Scientist: A proline sits exposed on a helix of our target, an N-acetyltransferase domain-containing protein, with charged residues nearby. An 80-residue minibinder lays its sheet across it.

The target is: MIRPATLDDIPVMVEMGRKFADRSGVEVGFCPDSVASLLAGLIENGICLVGENCMAGAVLFDHPFNRSHKAAQELFWWSEGRNGLRLLDALETAVREAGAHSLTMITLEAVNPETTGKLYARKGFRVLEHSYMKVF

The starting binder is: NVLDEVMKEAFEKAKRGEVDVRPYLVKSGDDYFVVLIIRDKKTKKAKVRAFSLADAEENERIERKLREEYGVEPKIVESN

Co-folded model of the target and the binder:
């Protein structure tokens, strides 16, 4: 069952976060204390969902171009089972119930970006931007 | 080490009745972590600290330390 996380879910979410970091291709390292702090913040002030072998999280903020637009930005969408679509639906529902006017999802180059992009398109998302990272 | 210092401080506060400390030992494949949920009894605010453990031996050391030195049973979280 997919539900809002509590602090007692953070240990299992750190476990999943380790796996997410390994597969994400985002080469910034993995600090469990930083991840635990992020999760605690999302539980308190954002969207943080957990289910059987799955989790999703998003930050909420006033859009910098128009502060009357409440935006949500996904930070992670992780599933080890067959509940990825239900997790996405739950995330959309949670951000809409929080009063957000939009949700931005990210495809990661290392994680089937073409397949994921087609799934997002079927769910009504459109391509917004491409992000490029340079590590110094 | 920083983990030992964090644990010492947290459990000294727990002994004084100032916080509740709930420790978890987490195993993800070959990786081990300890997660401490530290709740202030008066403010009801909680903070969460987490640390990587070098290997299975360090995980066992921390488990023994929690049980024997601090008298708490950690909850175990393992990969499916």
């Amino acid at each position: 069952m997919i539900r809002p996380a509590t602090l007692d879910d953070i240990p299992v979410m750190v476990e999943m976060g380790r796996k997410f970091a390994d597969r994400s291709g985002v080469e910034v390292g993995f600090c469990p204390d930083s991840v635990a702090s992020l999760l605690a913040g999302l539980i308190e002030n954002g969207i943080c969902l957990v289910g059987e072998n799955c989790m999703a999280g998003a930050v909420l903020f006033d859009h910098p171009f128009n502060r009357s637009h409440k935006a949500a930005q996904e930070l992670f969408w992780w599933s080890e089972g067959r509940n990825g679509l239900r997790l996405l639906d739950a995330l959309e529902t949670a951000v809409r119930e929080a009063g957000a006017h939009s949700l931005t999802m990210i495809t990661l180059e290392a994680v089937n970006p073409e397949t994921t992009g087609k799934l997002y398109a079927r769910k009504g998302f459109r391509v917004l931007e491409h992000s490029y990272m340079k590590v110094f | 080490n920083v983990l030992d210092e964090v644990m010492k401080e947290a459990f000294e506060k727990a002994k004084r009745g100032e916080v509740d400390v709930r420790p978890y030992l987490v195993k993800s494949g070959d990786d081990y972590f300890v997660v401490l949920i530290i709740r202030d009894k008066k403010t009801k605010k909680a903070k969460v600290r987490a640390f990587s453990l070098a290997d299975a031996e360090e995980n066992e050391r921390i488990e023994r330390k929690l049980r024997e030195e601090y008298g708490v049973e950690p909850k175990i979280v393992e990969s499916n």

Colleague: That proline is the target's P11. However plausible, all structures and binding effects here are computed, not measured.

Scientist: What happens to affinity in the first trial, with A46I+V77L+S79V+N80L in the binder?

Colleague: Predicted affinity falls. I46 gains packing on the target's L7 and L80 a backbone hydrogen bond to its K19. But L77 only grazes the target's P11 and V12, and valine lacks the hydroxyl that bonded S79 to its E15 and K19. Those losses probably dominate.

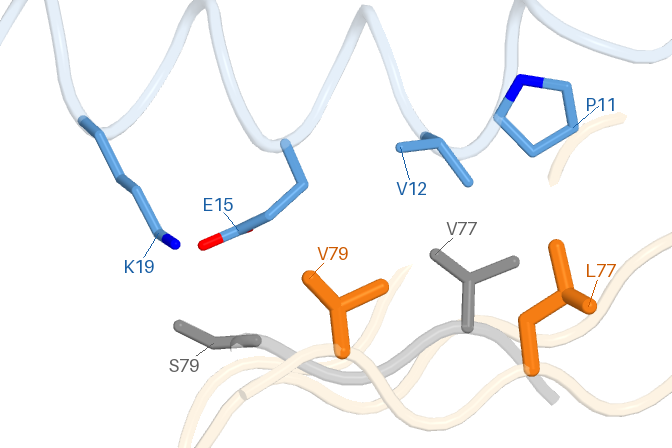
S79V and V77L by target P11, V12, E15 and K19, with old side chains gray, new ones orange and target residues blue. These views use one predicted model apiece and draw its polar contacts as dashes; some don't hold up in repeat predictions, and the text doesn't count them.

Scientist: Is R22K+D31Y+A50G good or bad news for binding?

Colleague: Good news: predicted binding rises, and this becomes the baseline. K22 keeps the salt bridge to the target's D8, and G50 the backbone bonds to its D33. Y31 gives up a salt bridge to the target's R18 but still packs there, and removes a negative charge near its D22. That relief may help, though no edit is tested alone.

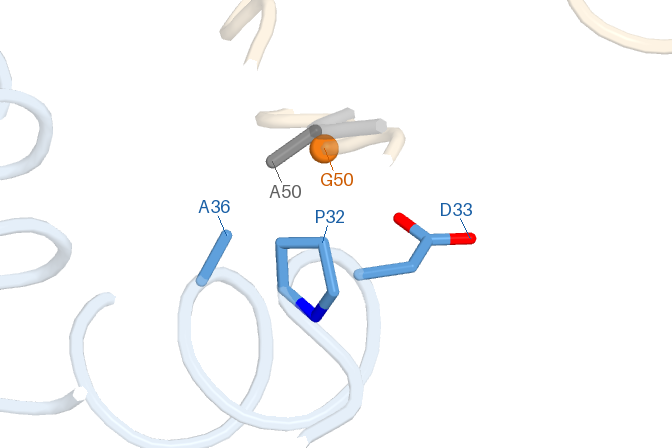
A50G by target P32, D33 and A36.

Scientist: Would V26N+N80D make the complex more or less stable?

Colleague: Much less stable, by prediction. N26 trades valine's packing on the target's P11 and E15 for a hydrogen bond to E15, while the binder's S28 loses several bonds. D80 has no lasting contact, so the lost packing is the likelier cause.

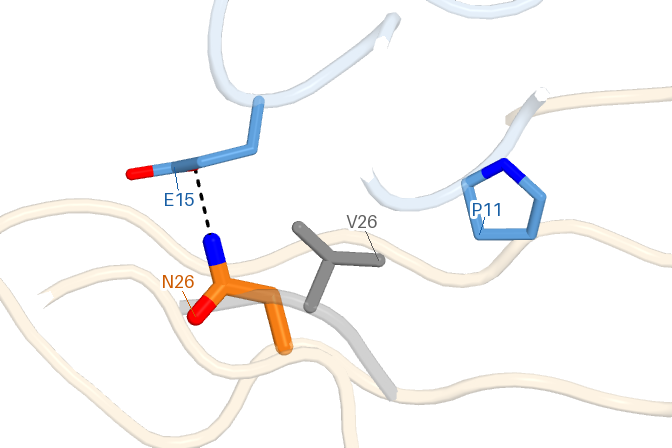
V26N by target P11 and E15.

Scientist: How does affinity respond to K22M+S79H?

Colleague: It is predicted to fall. H79 keeps serine's contacts, but uncharged M22 cannot pair with the target's D8. The binder's R39 takes up that pairing, apparently without compensating fully.

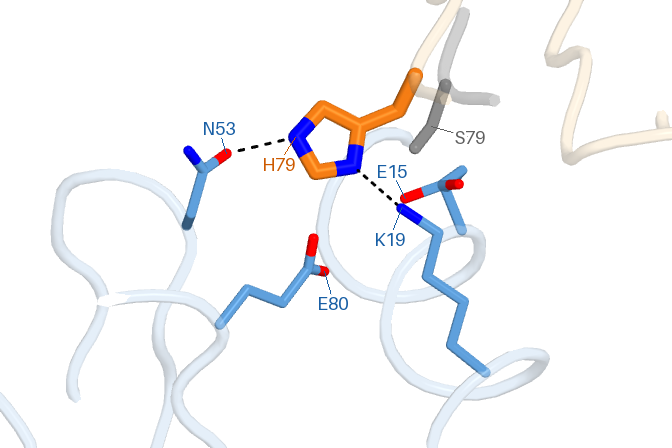
S79H by target E15, K19, N53 and E80.

Scientist: What's the news for binding with Y24T+K27Y+I37V?

Colleague: Bad: predicted binding suffers badly. T24 still meets the target's P11, V37 shifts from P11 to its L7, and Y27 has no stable contact. Smaller side chains may cover the proline less well.

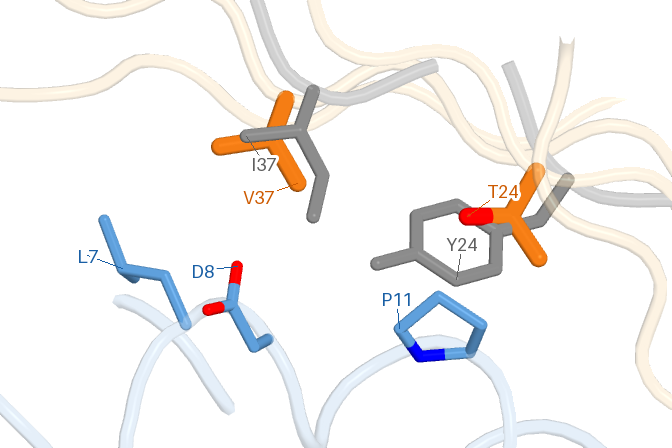
I37V and Y24T by target L7, D8 and P11.

Scientist: Is the complex more or less stable with Y24L+G29Y+R49E+S52G?

Colleague: Far less stable in the prediction, with no reliable placement of the binder, so the new contacts are unknown. R49 formed a salt bridge with the target's D33, which glutamate could repel, but any of these edits might contribute.

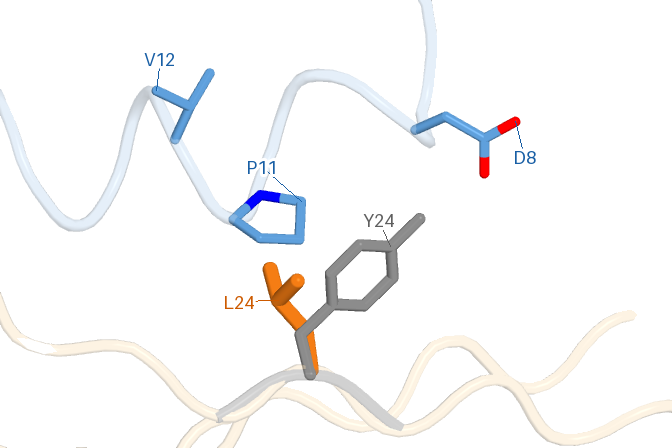
Y24L, overlaid on the earlier design's pose, by target D8, P11 and V12.

Scientist: What does K22Y+S28W do to affinity?

Colleague: Predicted affinity drops sharply. Y22 loses the salt bridge to the target's D8. W28 packs on the target's E15, R18 and K19, but forfeits serine's hydrogen bonds to E15 and R18. Bulk seems a poor substitute for those polar links.

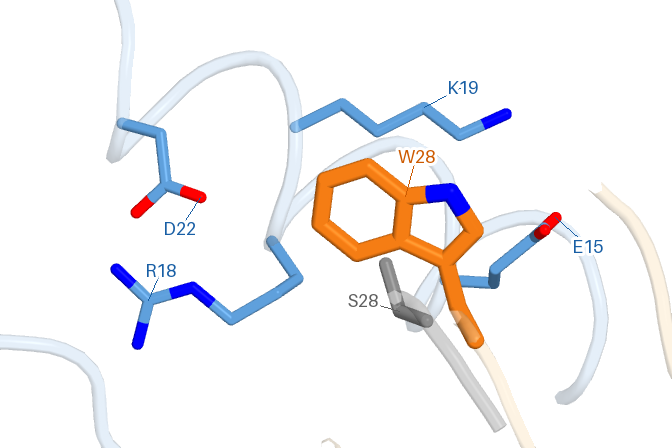
S28W by target E15, R18, K19 and D22.

Scientist: Is V34A+E63G welcome or unwelcome news for binding?

Colleague: Welcome: predicted binding rises, making this the baseline. Neither position holds a contact with the target before or after, and the binder's V35 loses packing on the target's V14. The contacts don't explain the gain.

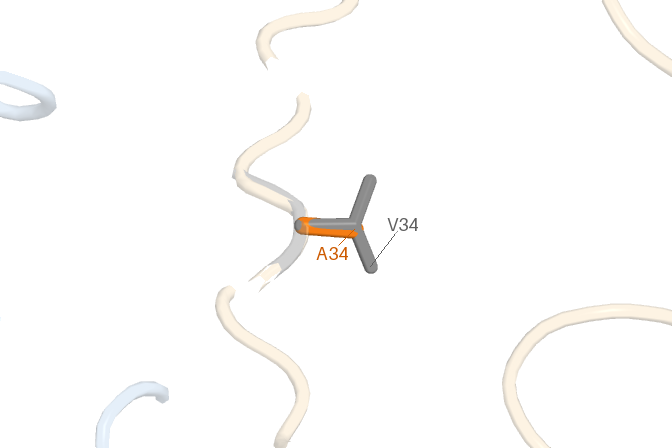
V34A, with no target residue close enough to draw.

Scientist: Would K22R+Y24W+F33Y+R49K leave the complex more or less stable?

Colleague: Less stable, as modelled. R22 and K49 keep their salt bridges, and W24 adds packing on the target's D8. Y33 hydrogen-bonds to the target's E15 and R18, while the binder's S28 loses bonds to both. The new hydroxyl may compete with that serine.

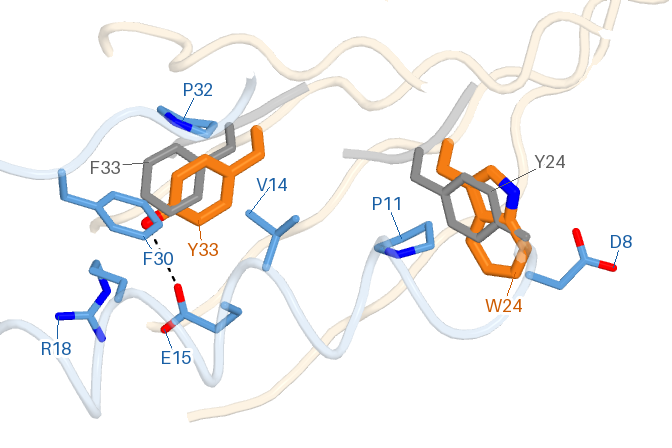
F33Y and Y24W by target D8, P11, V14, E15, R18, F30 and P32.

Scientist: Where does affinity go with Y31L+G50H+F51W+V77L?

Colleague: Far down, in the prediction, and no pose is trustworthy. The backbone of the binder's G50 was bonded to the target's D33, so histidine might crowd that close approach. The culprit remains uncertain.

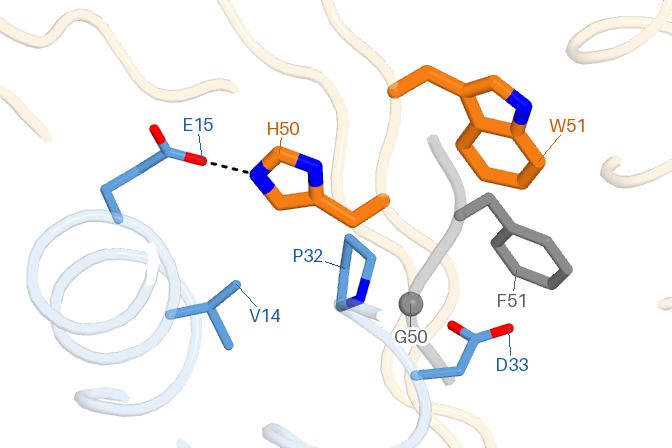
G50H and F51W by target V14, E15, P32 and D33.

Scientist: And what news does Y24L+Y31M+F33Y+V35I bring?

Colleague: Bad news: predicted binding is far weaker, again without a dependable pose. Binder positions 24 and 35 lay against the target's P11, and 31 and 33 against its R18. Reshaping them together may spoil the fit.

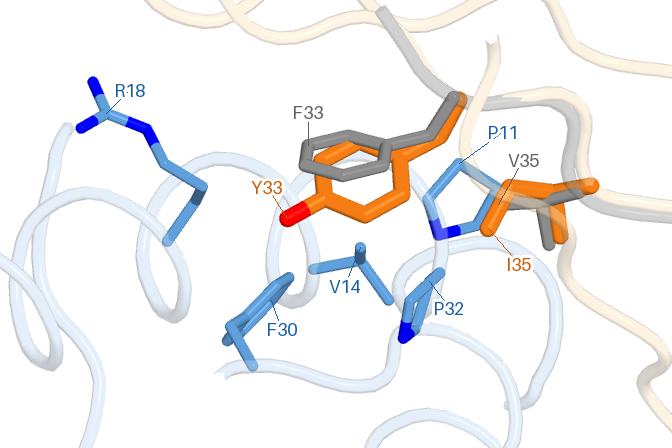
F33Y and V35I, overlaid on the earlier design's pose, by target P11, V14, R18, F30 and P32.

Scientist: More or less stable with V26K+R49N+V77Y+S79H?

Colleague: Much less stable, by prediction. K26 gains a salt bridge to the target's E15, and Y77 and H79 broaden their contacts. Yet K26 leaves the target's P11, N49 keeps only a hydrogen bond to its D33, and the binder's S28 lets go of E15. The new contacts seem not to repay those losses.

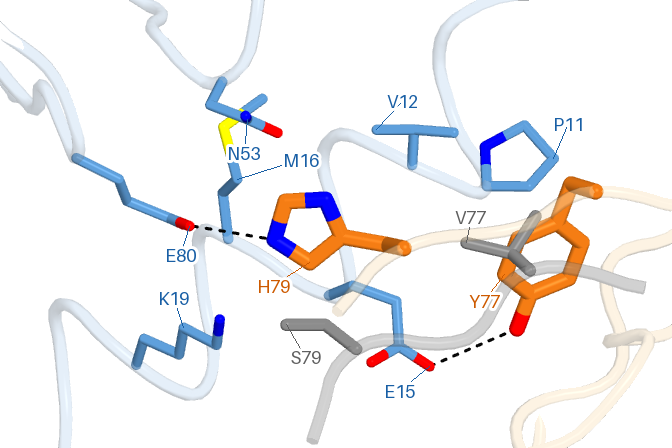
S79H and V77Y by target P11, V12, E15, M16, K19, N53 and E80.

Scientist: What happens to affinity with Y24W+I37K+L53I+A56K?

Colleague: Predicted affinity rises, and this becomes the baseline. W24 spans the target's D8 and P11. K37 leaves P11 to pack on the target's L7 and form a salt bridge with D8, a natural fit for lysine's greasy stem and charged tip. I53 and K56 make no lasting contact. W24 also appeared in a losing trial, so the credit stays with the group.

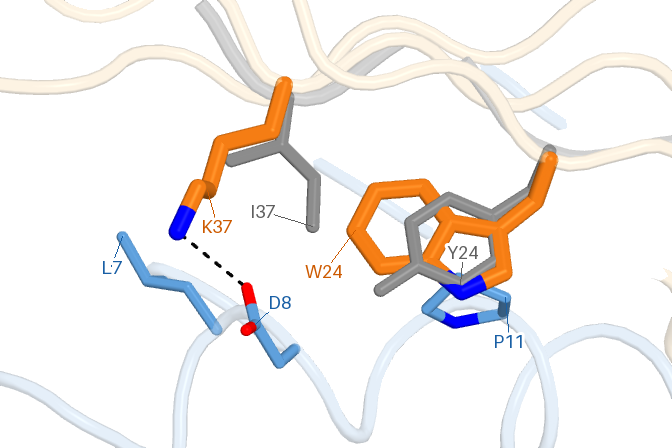
I37K and Y24W by target L7, D8 and P11.

Scientist: Is K27E+A46S+S52I+S79T good or bad for binding?

Colleague: Bad: predicted binding suffers. I52 gains packing on the target's P32, while E27 and S46 offer little contact. T79 loses serine's hydrogen bond to the target's E15, perhaps because branching misplaces the hydroxyl.

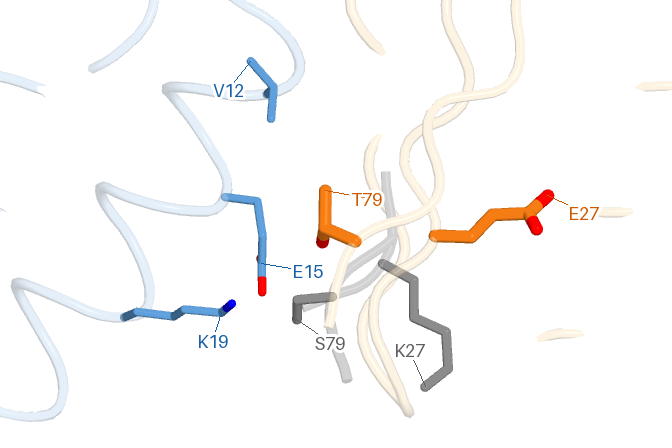
S79T and K27E by target V12, E15 and K19.

Scientist: Would F33V+V48A+V77L steady or loosen the complex?

Colleague: It is predicted to loosen greatly. Phenylalanine at binder position 33 covered the target's V14, R18, F30 and P32, whereas valine reaches only P32. A48 loses the target's L7, and L77 its E15. Thinner packing is the likely reason.

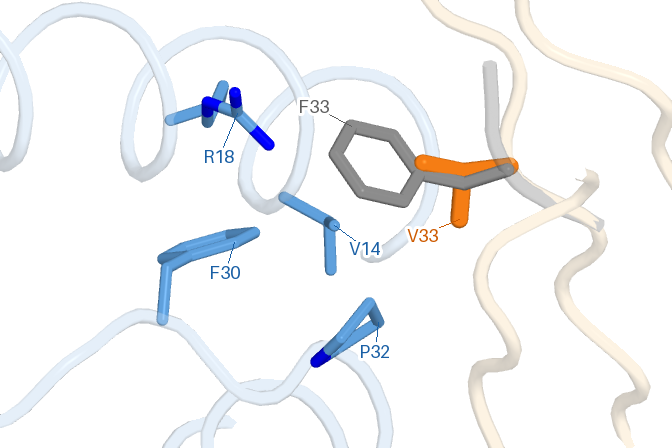
F33V by target V14, R18, F30 and P32.

Scientist: How does affinity fare with F33Q+V35A+F51M?

Colleague: Predicted affinity falls steeply. Q33 hydrogen-bonds to the target's E15 but retains only P32 from the ring's packing. A35 still meets the target's P11, and M51 just brushes P32. Again, the missing ring is the main suspect.

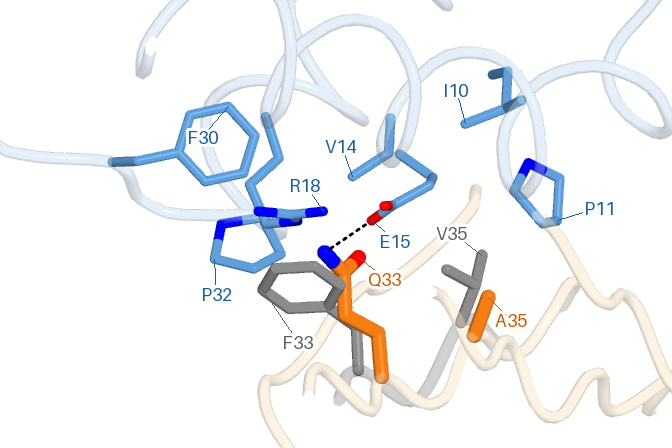
F33Q and V35A by target I10, P11, V14, E15, R18, F30 and P32.

Scientist: What's the news on V26W+K27R+F33W+G50F?

Colleague: Bad: predicted binding weakens greatly. R27 has no lasting contact, while W26, W33 and F50 all touch more of the target. However, the backbone-to-backbone bond from binder position 50 to the target's D33 disappears, as does K22's salt bridge to its D8. The larger rings may wedge the sheet out of position.

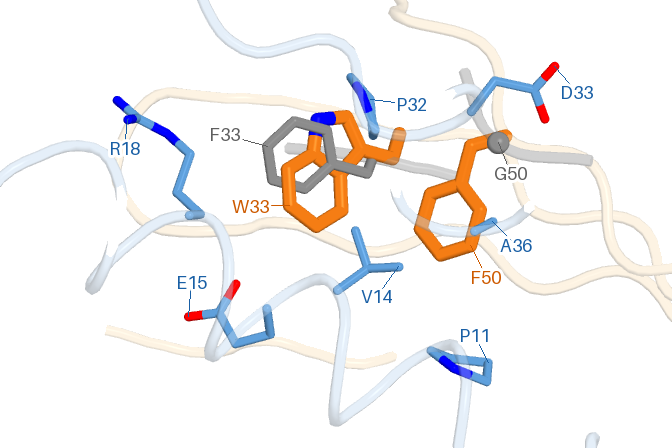
F33W and G50F by target P11, V14, E15, R18, P32, D33 and A36.

Scientist: Which design comes out best overall?

Colleague: The one carrying R22K+D31Y+A50G, V34A+E63G and Y24W+I37K+L53I+A56K. It is predicted to bind far better than the start, with a confidently modelled interface.

Its sequence is: NVLDEVMKEAFEKAKRGEVDVKPWLVKSGDYYFAVLKIRDKKTKKAKVRGFSIADKEENERIGRKLREEYGVEPKIVESN

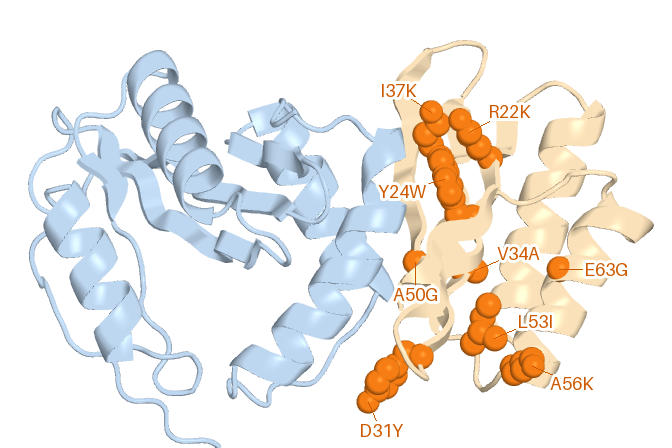
The final complex, with the target pale blue, the binder pale orange and side chains that differ from the start as orange spheres.

Scientist: So what does this target want from a binder?

Colleague: The predictions favor a snug nonpolar center with polar anchors around it. The binder's W24, V26, V35 and V77 cover the target's P11, V48 meets its L7 and I10, and F33 fills the patch between its V14, R18, F30 and P32. Around them, the favored binder has positive K22 and K37 at the target's D8, R49 at its D33, small hydroxyls from S28 and S79 at its E15, and uncharged Y31 against its R18. Tiny G50 keeps the backbone close to D33.

The predictions disfavor losing those charges, replacing F33 or V26, and adding bulk at binder positions 28 or 50, especially when new contacts displace existing hydrogen bonds. Since every trial combines edits, each single-position preference remains an inference.